# Reading Mutations at a Nanobody Interface with a GNAT Acetyltransferase

A tryptophan near the start of the target chain marks this binding site, where a strand lies alongside a helix. The target is a bacterial acetyltransferase (GNAT) domain-containing protein, and the site combines a hydrophobic patch with acidic side chains and a lysine-bearing loop. The binder is a 122-residue nanobody.

Target sequence: MQYWPLFEKDSEVFVGCCGLRPYSPEEEIYELGFHLTRDYWGKGYAMEAARAVIDYAFGELKVKALFARHHPDNEVSRHMLSKLGFEYVRDERYEPTGLMHPSYLLKKE

Starting nanobody: EVQVVESGGGLVQPGGSLRLSCAASGFSFSGFYRGVGWYRQAPGNQHERVAIILSDGSTDYPDSVKGRFTISRDNAKNTGYLQMNSLKSEDTAVYYCATALVLPGRYMPGYWGQGTQVTVSS

Predicted structure:
Amino acid sequence: MQYWPLFEKDSEVFVGCCGLRPYSPEEEIYELGFHLTRDYWGKGYAMEAARAVIDYAFGELKVKALFARHHPDNEVSRHMLSKLGFEYVRDERYEPTGLMHPSYLLKKE
Amino acid sequence: EVQVVESGGGLVQPGGSLRLSCAASGFSFSGFYRGVGWYRQAPGNQHERVAIILSDGSTDYPDSVKGRFTISRDNAKNTGYLQMNSLKSEDTAVYYCATALVLPGRYMPGYWGQGTQVTVSS
Repeated sequence: MQYWPLFEKDSEVFVGCCGLRPYSPEEEIYELGFHLTRDYWGKGYAMEAARAVIDYAFGELKVKALFARHHPDNEVSRHMLSKLGFEYVRDERYEPTGLMHPSYLLKKE
Repeated sequence: EVQVVESGGGLVQPGGSLRLSCAASGFSFSGFYRGVGWYRQAPGNQHERVAIILSDGSTDYPDSVKGRFTISRDNAKNTGYLQMNSLKSEDTAVYYCATALVLPGRYMPGYWGQGTQVTVSS
């Protein structure tokens, strides 16, 4: 799968990245991820990038669903996933933090 | 799998013109959030973006080629184009096409072709 670097058009400054990685490839489920550098937080850029990647994932890669999760304290990501149409399914332990991360699916309609 | 193939490069005299083509498969240019960019690299230099077309049809060019280069796309043929006029010796480079996910004011380059050589020489 692909992680795309995100750039400002005019300045060509690196803003962050957004992309897909395997979650359960045999079920055709891939995980959506996004990260912005702090200077670009709060500008709607993660939402824009995520919408473009979601459209590509369902329209070109023909994935069956997208998975996402966030740190339990990350309310910004929770709100973004809700706005993108992700539905909560369970908490999952995420080994790098050792914490239970709220986890979500977005299914193709 | 996504494939991007550039064509149309060659040897041309200063003042001449070339039209580059970028044929893509596995990535559709028709649809929301789609686009194409053209980049070039001369020996010893980093890649320089020379044109990009955004989802709303708007274009952007650096000053070094503005007024001389024109990017376009034909979504029905899934092909991007770079028309290069008034070529100068400093335009000599390998030219690359990249597919992109494109947003108002931002872009995410994805898949690149192998490049096509453009040489501007007497």

All structures and outcomes here are computed predictions, plausible but unverified by experiment. Numbering runs sequentially along each chain and follows no antibody scheme. Each candidate adds mutations to the current lead, the best nanobody so far, and is compared with it.

## 1. Positions 101 and 107

The mutations under evaluation are L to V at position 101 and Y to I at position 107, and the result is a far looser predicted binder than the starting design. In CDR3, L101 nestles among the target's W4, A52, V53 and Y56, while Y107 lies along its F7, E8 and K9. The candidate cannot be placed reliably. Smaller side chains may cover these surfaces poorly, though neither mutation can be blamed alone.

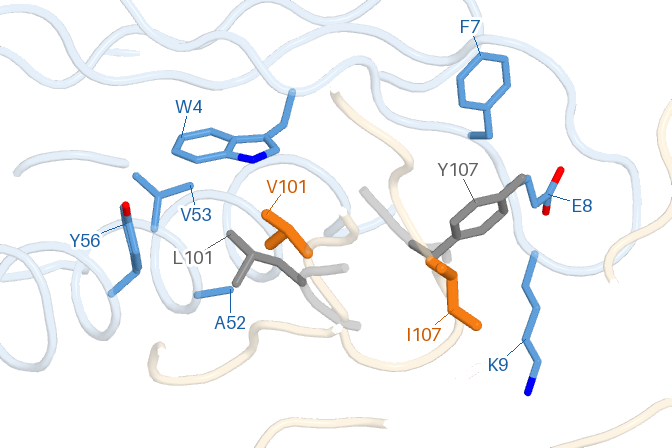
Positions 101 (L to V) and 107 (Y to I), with old side chains gray, new ones orange, and target residues including W4, F7, K9 and Y56 blue. The close-ups each come from a single predicted structure, whose polar contacts are dashed; only those that persist from model to model count as bonds in the text.

## 2. Positions 34 and 105

The model suggests that R to H at position 34, with G to H at position 105, leaves affinity far lower than before. The lead's R34 forms salt bridges with target D55 and E60, and its G105 makes a backbone hydrogen bond with target K9. No trustworthy complex emerges. Histidine is mostly uncharged, so losing the salt bridges is a plausible cause.

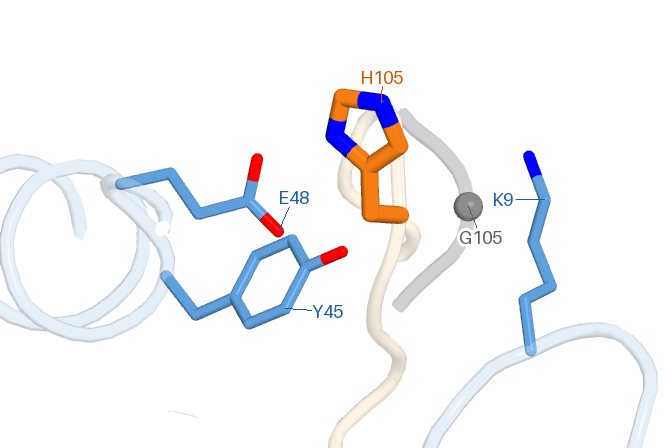
G to H at position 105, with target K9, Y45 and E48.

## 3. Position 106

What is modeled here is R to W at position 106, and it appears to impair binding severely. The arginine pairs with the target's E8 and E48, hydrogen-bonds to Y45 and rests against F7. The candidate's placement is uncertain, but tryptophan offers bulk without charge, probably a poor trade between acidic side chains.

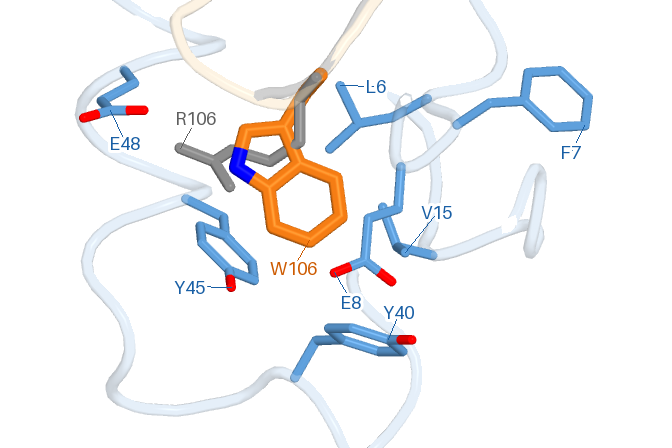
R to W at position 106, with target residues including F7, E8, Y45 and E48.

## 4. Positions 54 and 111

The short version for L to Q at position 54 plus Y to L at position 111: likely much worse binding. In the lead, L54 leans on target K9, and Y111 only grazes target Q2 and Y56. These modest contacts do not explain so large a loss, and the candidate yields no dependable structure to inspect.

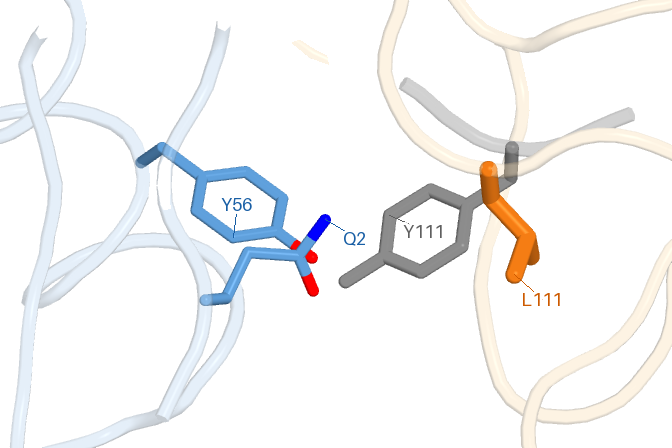
Y to L at position 111, with target Q2 and Y56.

## 5. Position 101

For L to H at position 101, the predicted effect is strongly unfavorable for binding. No convincing arrangement is found, but this time the mutation stands alone. A polar ring probably suits the hydrophobic patch around target W4, V53 and Y56 much less well than leucine, since burying polar atoms without partners is costly.

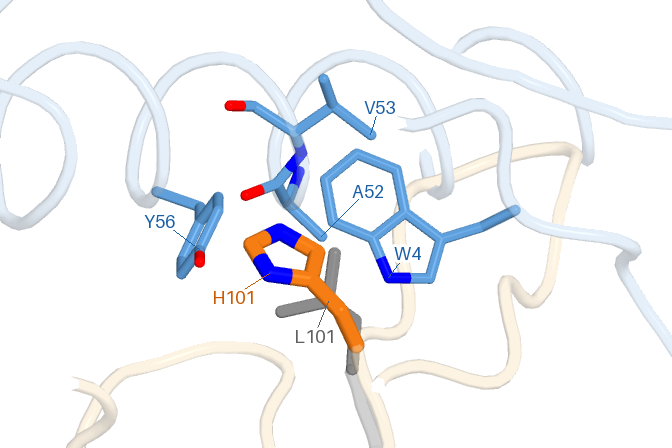
L to H at position 101, laid onto the lead's pose, with target W4, A52, V53 and Y56.

## 6. Position 27

It is F to M at position 27 that is evaluated, and the candidate is predicted to bind far more loosely than the current lead. F27, in CDR1, sits against target Y56, while the mutant has no clear placement. Methionine remains hydrophobic, which suggests that the flat, rigid ring matters beside that tyrosine.

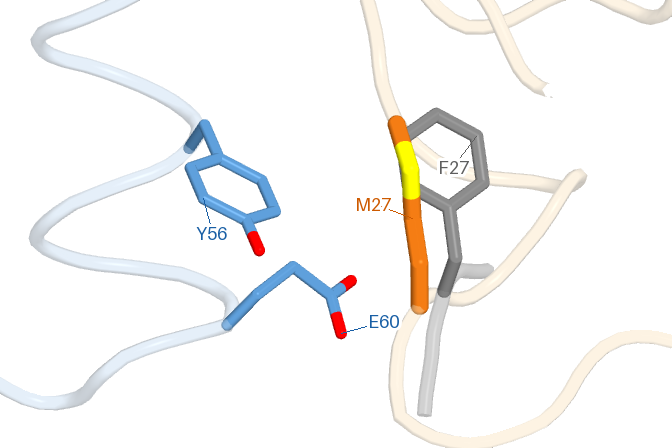
F to M at position 27, with target Y56 and E60.

## 7. Positions 27 and 103

According to the model, F to K at position 27 with L to F at position 103 leaves affinity much lower. The lead's F27 meets target Y56, and its L103 lies against target E48. Losing the ring at one position or crowding the helix at the other could be responsible, and the unresolved complex cannot tell us which.

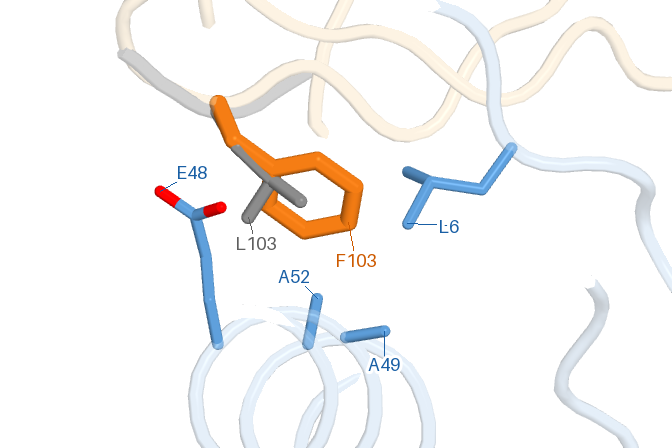
L to F at position 103, with target L6, E48, A49 and A52.

## 8. Position 105

This candidate models G to A at position 105, which appears to impair binding. The backbone hydrogen bond with target K9 survives, while the nanobody's L101 loses contact with target A52. A small shift of CDR3 is possible, but the contacts do not really explain the decline.

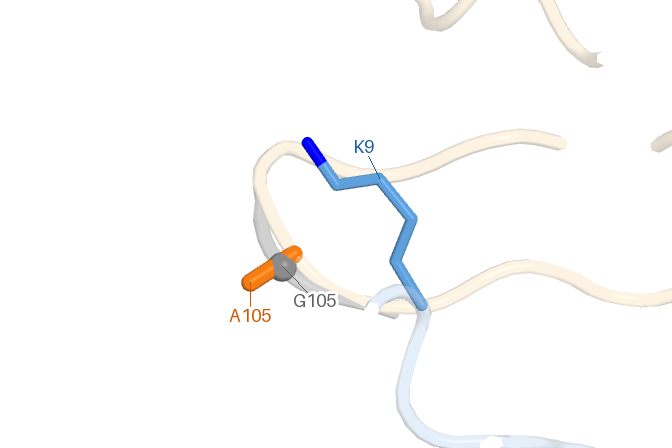
G to A at position 105, with target K9.

## 9. Positions 33 and 103

In short, for Y to W at position 33 and L to K at position 103: likely far worse binding. In the lead, Y33 covers R51, A52 and D55 on the target helix, and L103 meets target E48. The candidate's orientation is unreliable. A larger ring or a partly buried charge might be at fault; a nearby glutamate does not guarantee that lysine finds a salt bridge.

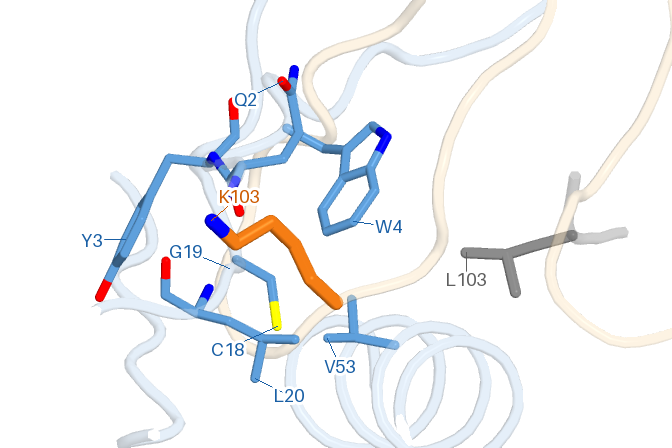
L to K at position 103, laid onto the lead's pose, with target residues including W4, C18 and V53.

## 10. Positions 54 and 103

With L to Y at position 54 and L to H at position 103, the computed effect on binding is very unfavorable. Rings replace the leucines that touch target K9 and E48, and no credible complex results. Every substitution at position 103 has come with another mutation, so a preference for leucine there is only an inference.

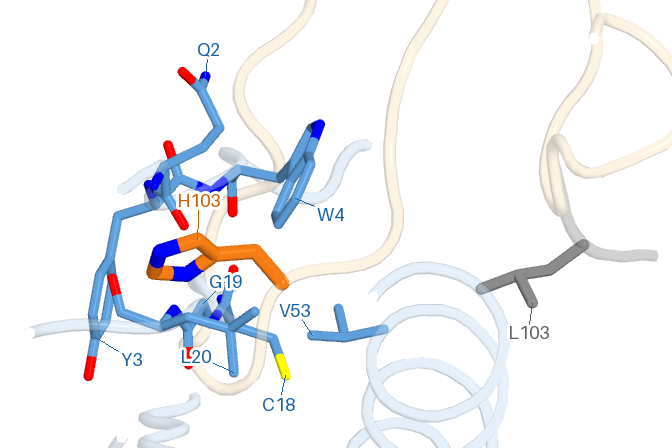
L to H at position 103, laid onto the lead's pose, with target residues including W4, C18 and V53.

## 11. Positions 28 and 105

Under evaluation are S to T at position 28 and G to H at position 105, and the result is a tighter predicted binder than the current lead. T28 keeps the backbone hydrogen bond to target E60 and adds a side-chain bond to it. H105 preserves the backbone pairing with target K9.

The added bond may help, although neither mutation is isolated. Histidine is evidently tolerable at position 105 here, which points suspicion in candidate 2 toward the loss of R34. Both mutations carry forward into the new lead.

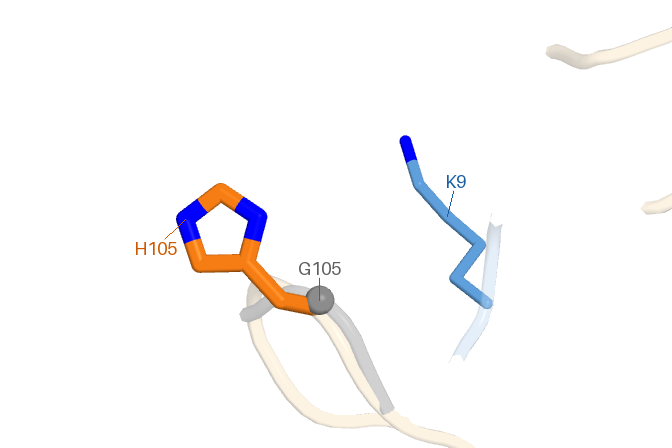
G to H at position 105, with target K9.

## 12. Positions 27 and 104

The model suggests that F to M at position 27, together with P to Q at position 104, leaves affinity far below the lead's. P104 only brushes target K9 and E48, though proline may stiffen the loop. The complex is poorly defined, and removing the ring beside target Y56 could suffice to explain it, as in candidate 6.

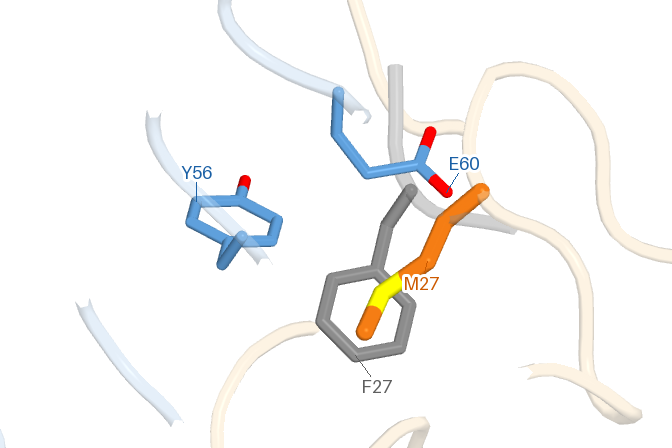
F to M at position 27, with target Y56 and E60.

## 13. Position 34

What is modeled in this case is R to Q at position 34, and it appears to weaken binding greatly. Arginine lies against target Y56 and pairs with the acidic D55 and E60. Glutamine can hydrogen-bond but cannot form salt bridges. Although the candidate has no reliable placement, this single mutation supports a need for long, positively charged arginine.

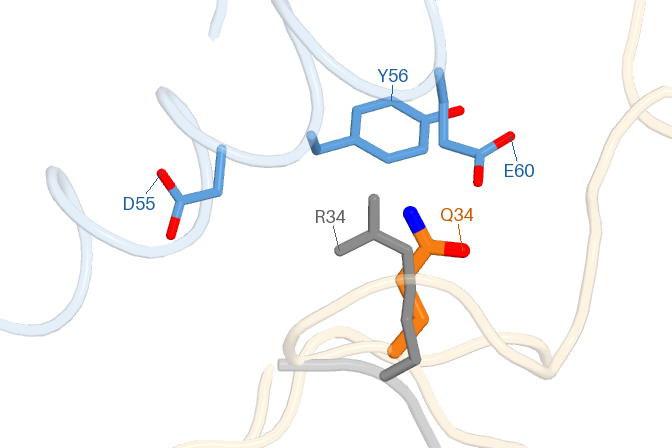
R to Q at position 34, with target D55, Y56 and E60.

## 14. Position 32

The short version for F to R at position 32: likely better binding. Phenylalanine hardly reaches target D55, whereas arginine settles against it. Positive charge probably suits this acidic stretch, though no salt bridge is modeled. Elsewhere, the nanobody's P104 gains a backbone hydrogen bond to target K9, its M108 reaches target V53, and its L54 slips off K9. This candidate becomes the lead.

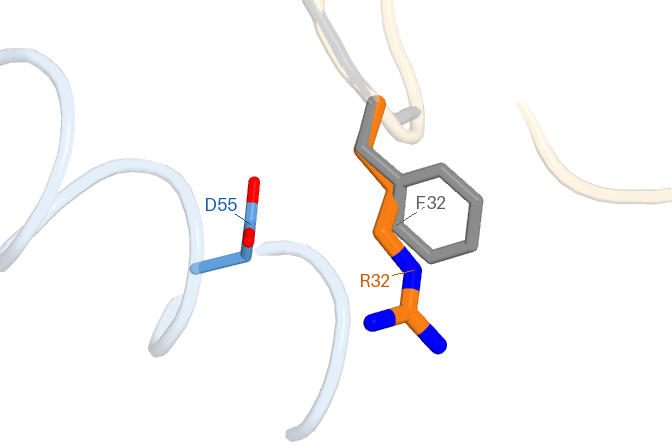
F to R at position 32, with target D55.

## 15. Positions 60 and 101

For D to M at position 60 with L to T at position 101, the expected effect on binding is strongly unfavorable. The nanobody's D60 sits near the like-charged target D10, so neutralizing it could relieve repulsion. However, small, polar threonine probably serves the patch around target W4 poorly, echoing the other replacements of L101. No dependable structure emerges, and the effect of position 60 alone stays unknown.

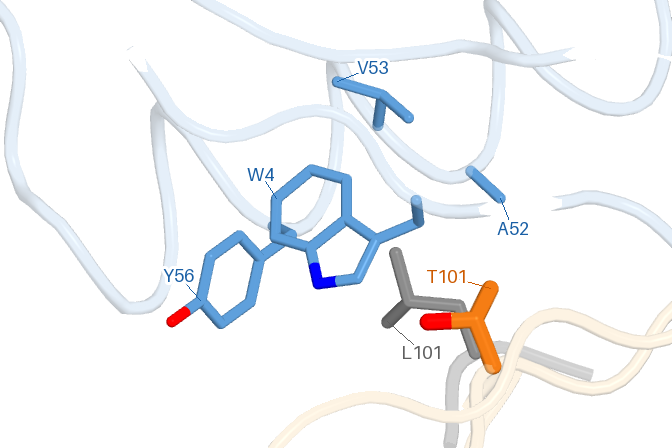
L to T at position 101, with target W4, A52, V53 and Y56.

## 16. Positions 108 and 109

Here M to L at position 108 and P to R at position 109 are evaluated, and the candidate is predicted to bind more tightly than the current lead. L108 stays against target W4 and L6 but gives up P5, A49 and V53. R109 keeps proline's contacts with target P5 and F7 and adds a backbone hydrogen bond with P5. Proline lacks the amide hydrogen to donate such a bond.

Elsewhere, the nanobody's L54 regains target K9, L103 reaches target A49, and Y107 hydrogen-bonds to target E12. Its R34 loses the salt bridge to target D55, while R106 and Y107 fit less closely against target E48 and E8, respectively. Both mutations carry forward, without separate credit.

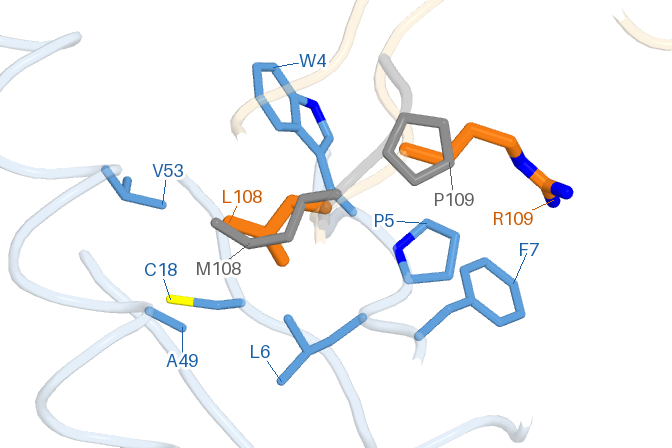
M to L at position 108 and P to R at position 109, with target residues including W4, P5, L6 and F7.

## 17. Positions 26 and 34

The model indicates that G to H at position 26 and R to M at position 34 leave affinity lower than before. H26 loses glycine's backbone hydrogen bond to target Y56. M34 still touches that tyrosine but forfeits the salt bridge to target E60. The nanobody's F27 also lets go of both target residues, and its R49 sits less snugly on target E12. A new hydrogen bond from Y111 to the backbone of target Y3 apparently cannot offset the loosened CDR1.

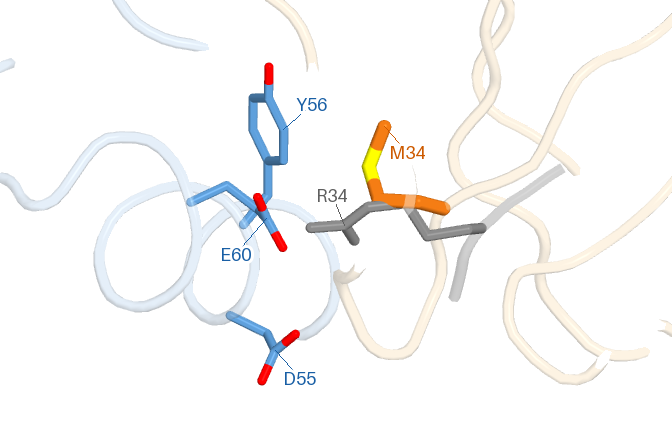
R to M at position 34, with target D55, Y56 and E60.

## 18. Position 109

What is modeled here is R to P at position 109, and it appears to impair binding severely. Proline still touches target P5 and F7, but the backbone hydrogen bond disappears. The nanobody's L101 also loses target W4, although R34 regains its salt bridge to target D55. Because L108 remains, this reversal isolates position 109 and suggests that the backbone bond matters. The lead keeps its arginine.

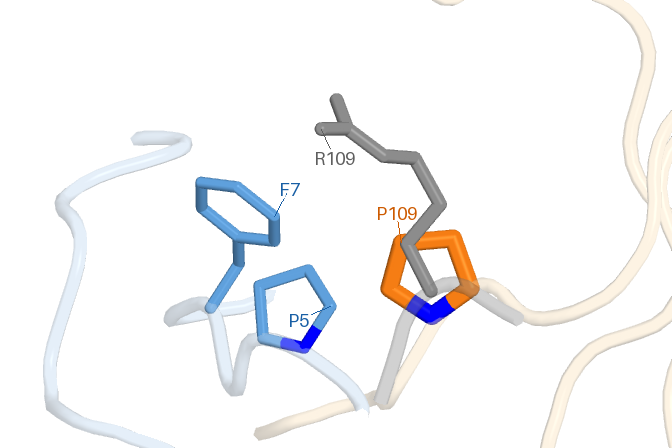
R to P at position 109, with target P5 and F7.

## What this target wants from a binder

Candidate 16 ranks highest, with a confidently modeled interface and far better predicted binding than the start. It carries S to T at position 28, F to R at position 32, G to H at position 105, M to L at position 108 and P to R at position 109.

Final nanobody: EVQVVESGGGLVQPGGSLRLSCAASGFTFSGRYRGVGWYRQAPGNQHERVAIILSDGSTDYPDSVKGRFTISRDNAKNTGYLQMNSLKSEDTAVYYCATALVLPHRYLRGYWGQGTQVTVSS

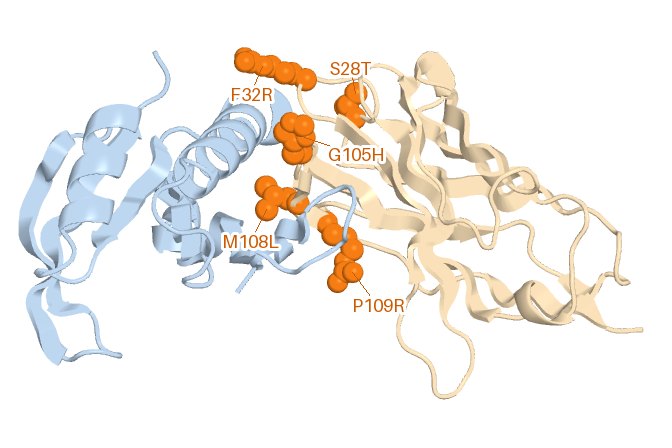
The whole final complex, with the target pale blue, the nanobody pale orange and side chains that differ from the start as orange spheres.

In CDR3, the predictions favor leucine at position 101 against target W4, V53 and Y56, and arginine at 106 between target E8 and E48. Leucines at 103 and 108 and tyrosine at 107 extend the contact, though their individual roles are less certain. Positions 105, 107 and 109 pair their backbones with target K9, F7 and P5, so a residue able to donate a backbone hydrogen bond is favored at 109.

In CDR1, they favor an aromatic ring at 27 beside target Y56 and arginines at 32 and 34 facing the acidic helix, with threonine at 28 offering a hydroxyl to target E60. The framework's R49 adds a salt bridge to target E12.

The predictions argue against smaller or polar residues at 101, uncharged replacements at 34 or 106, loss of the ring at 27, alanine at 105 and proline at 109.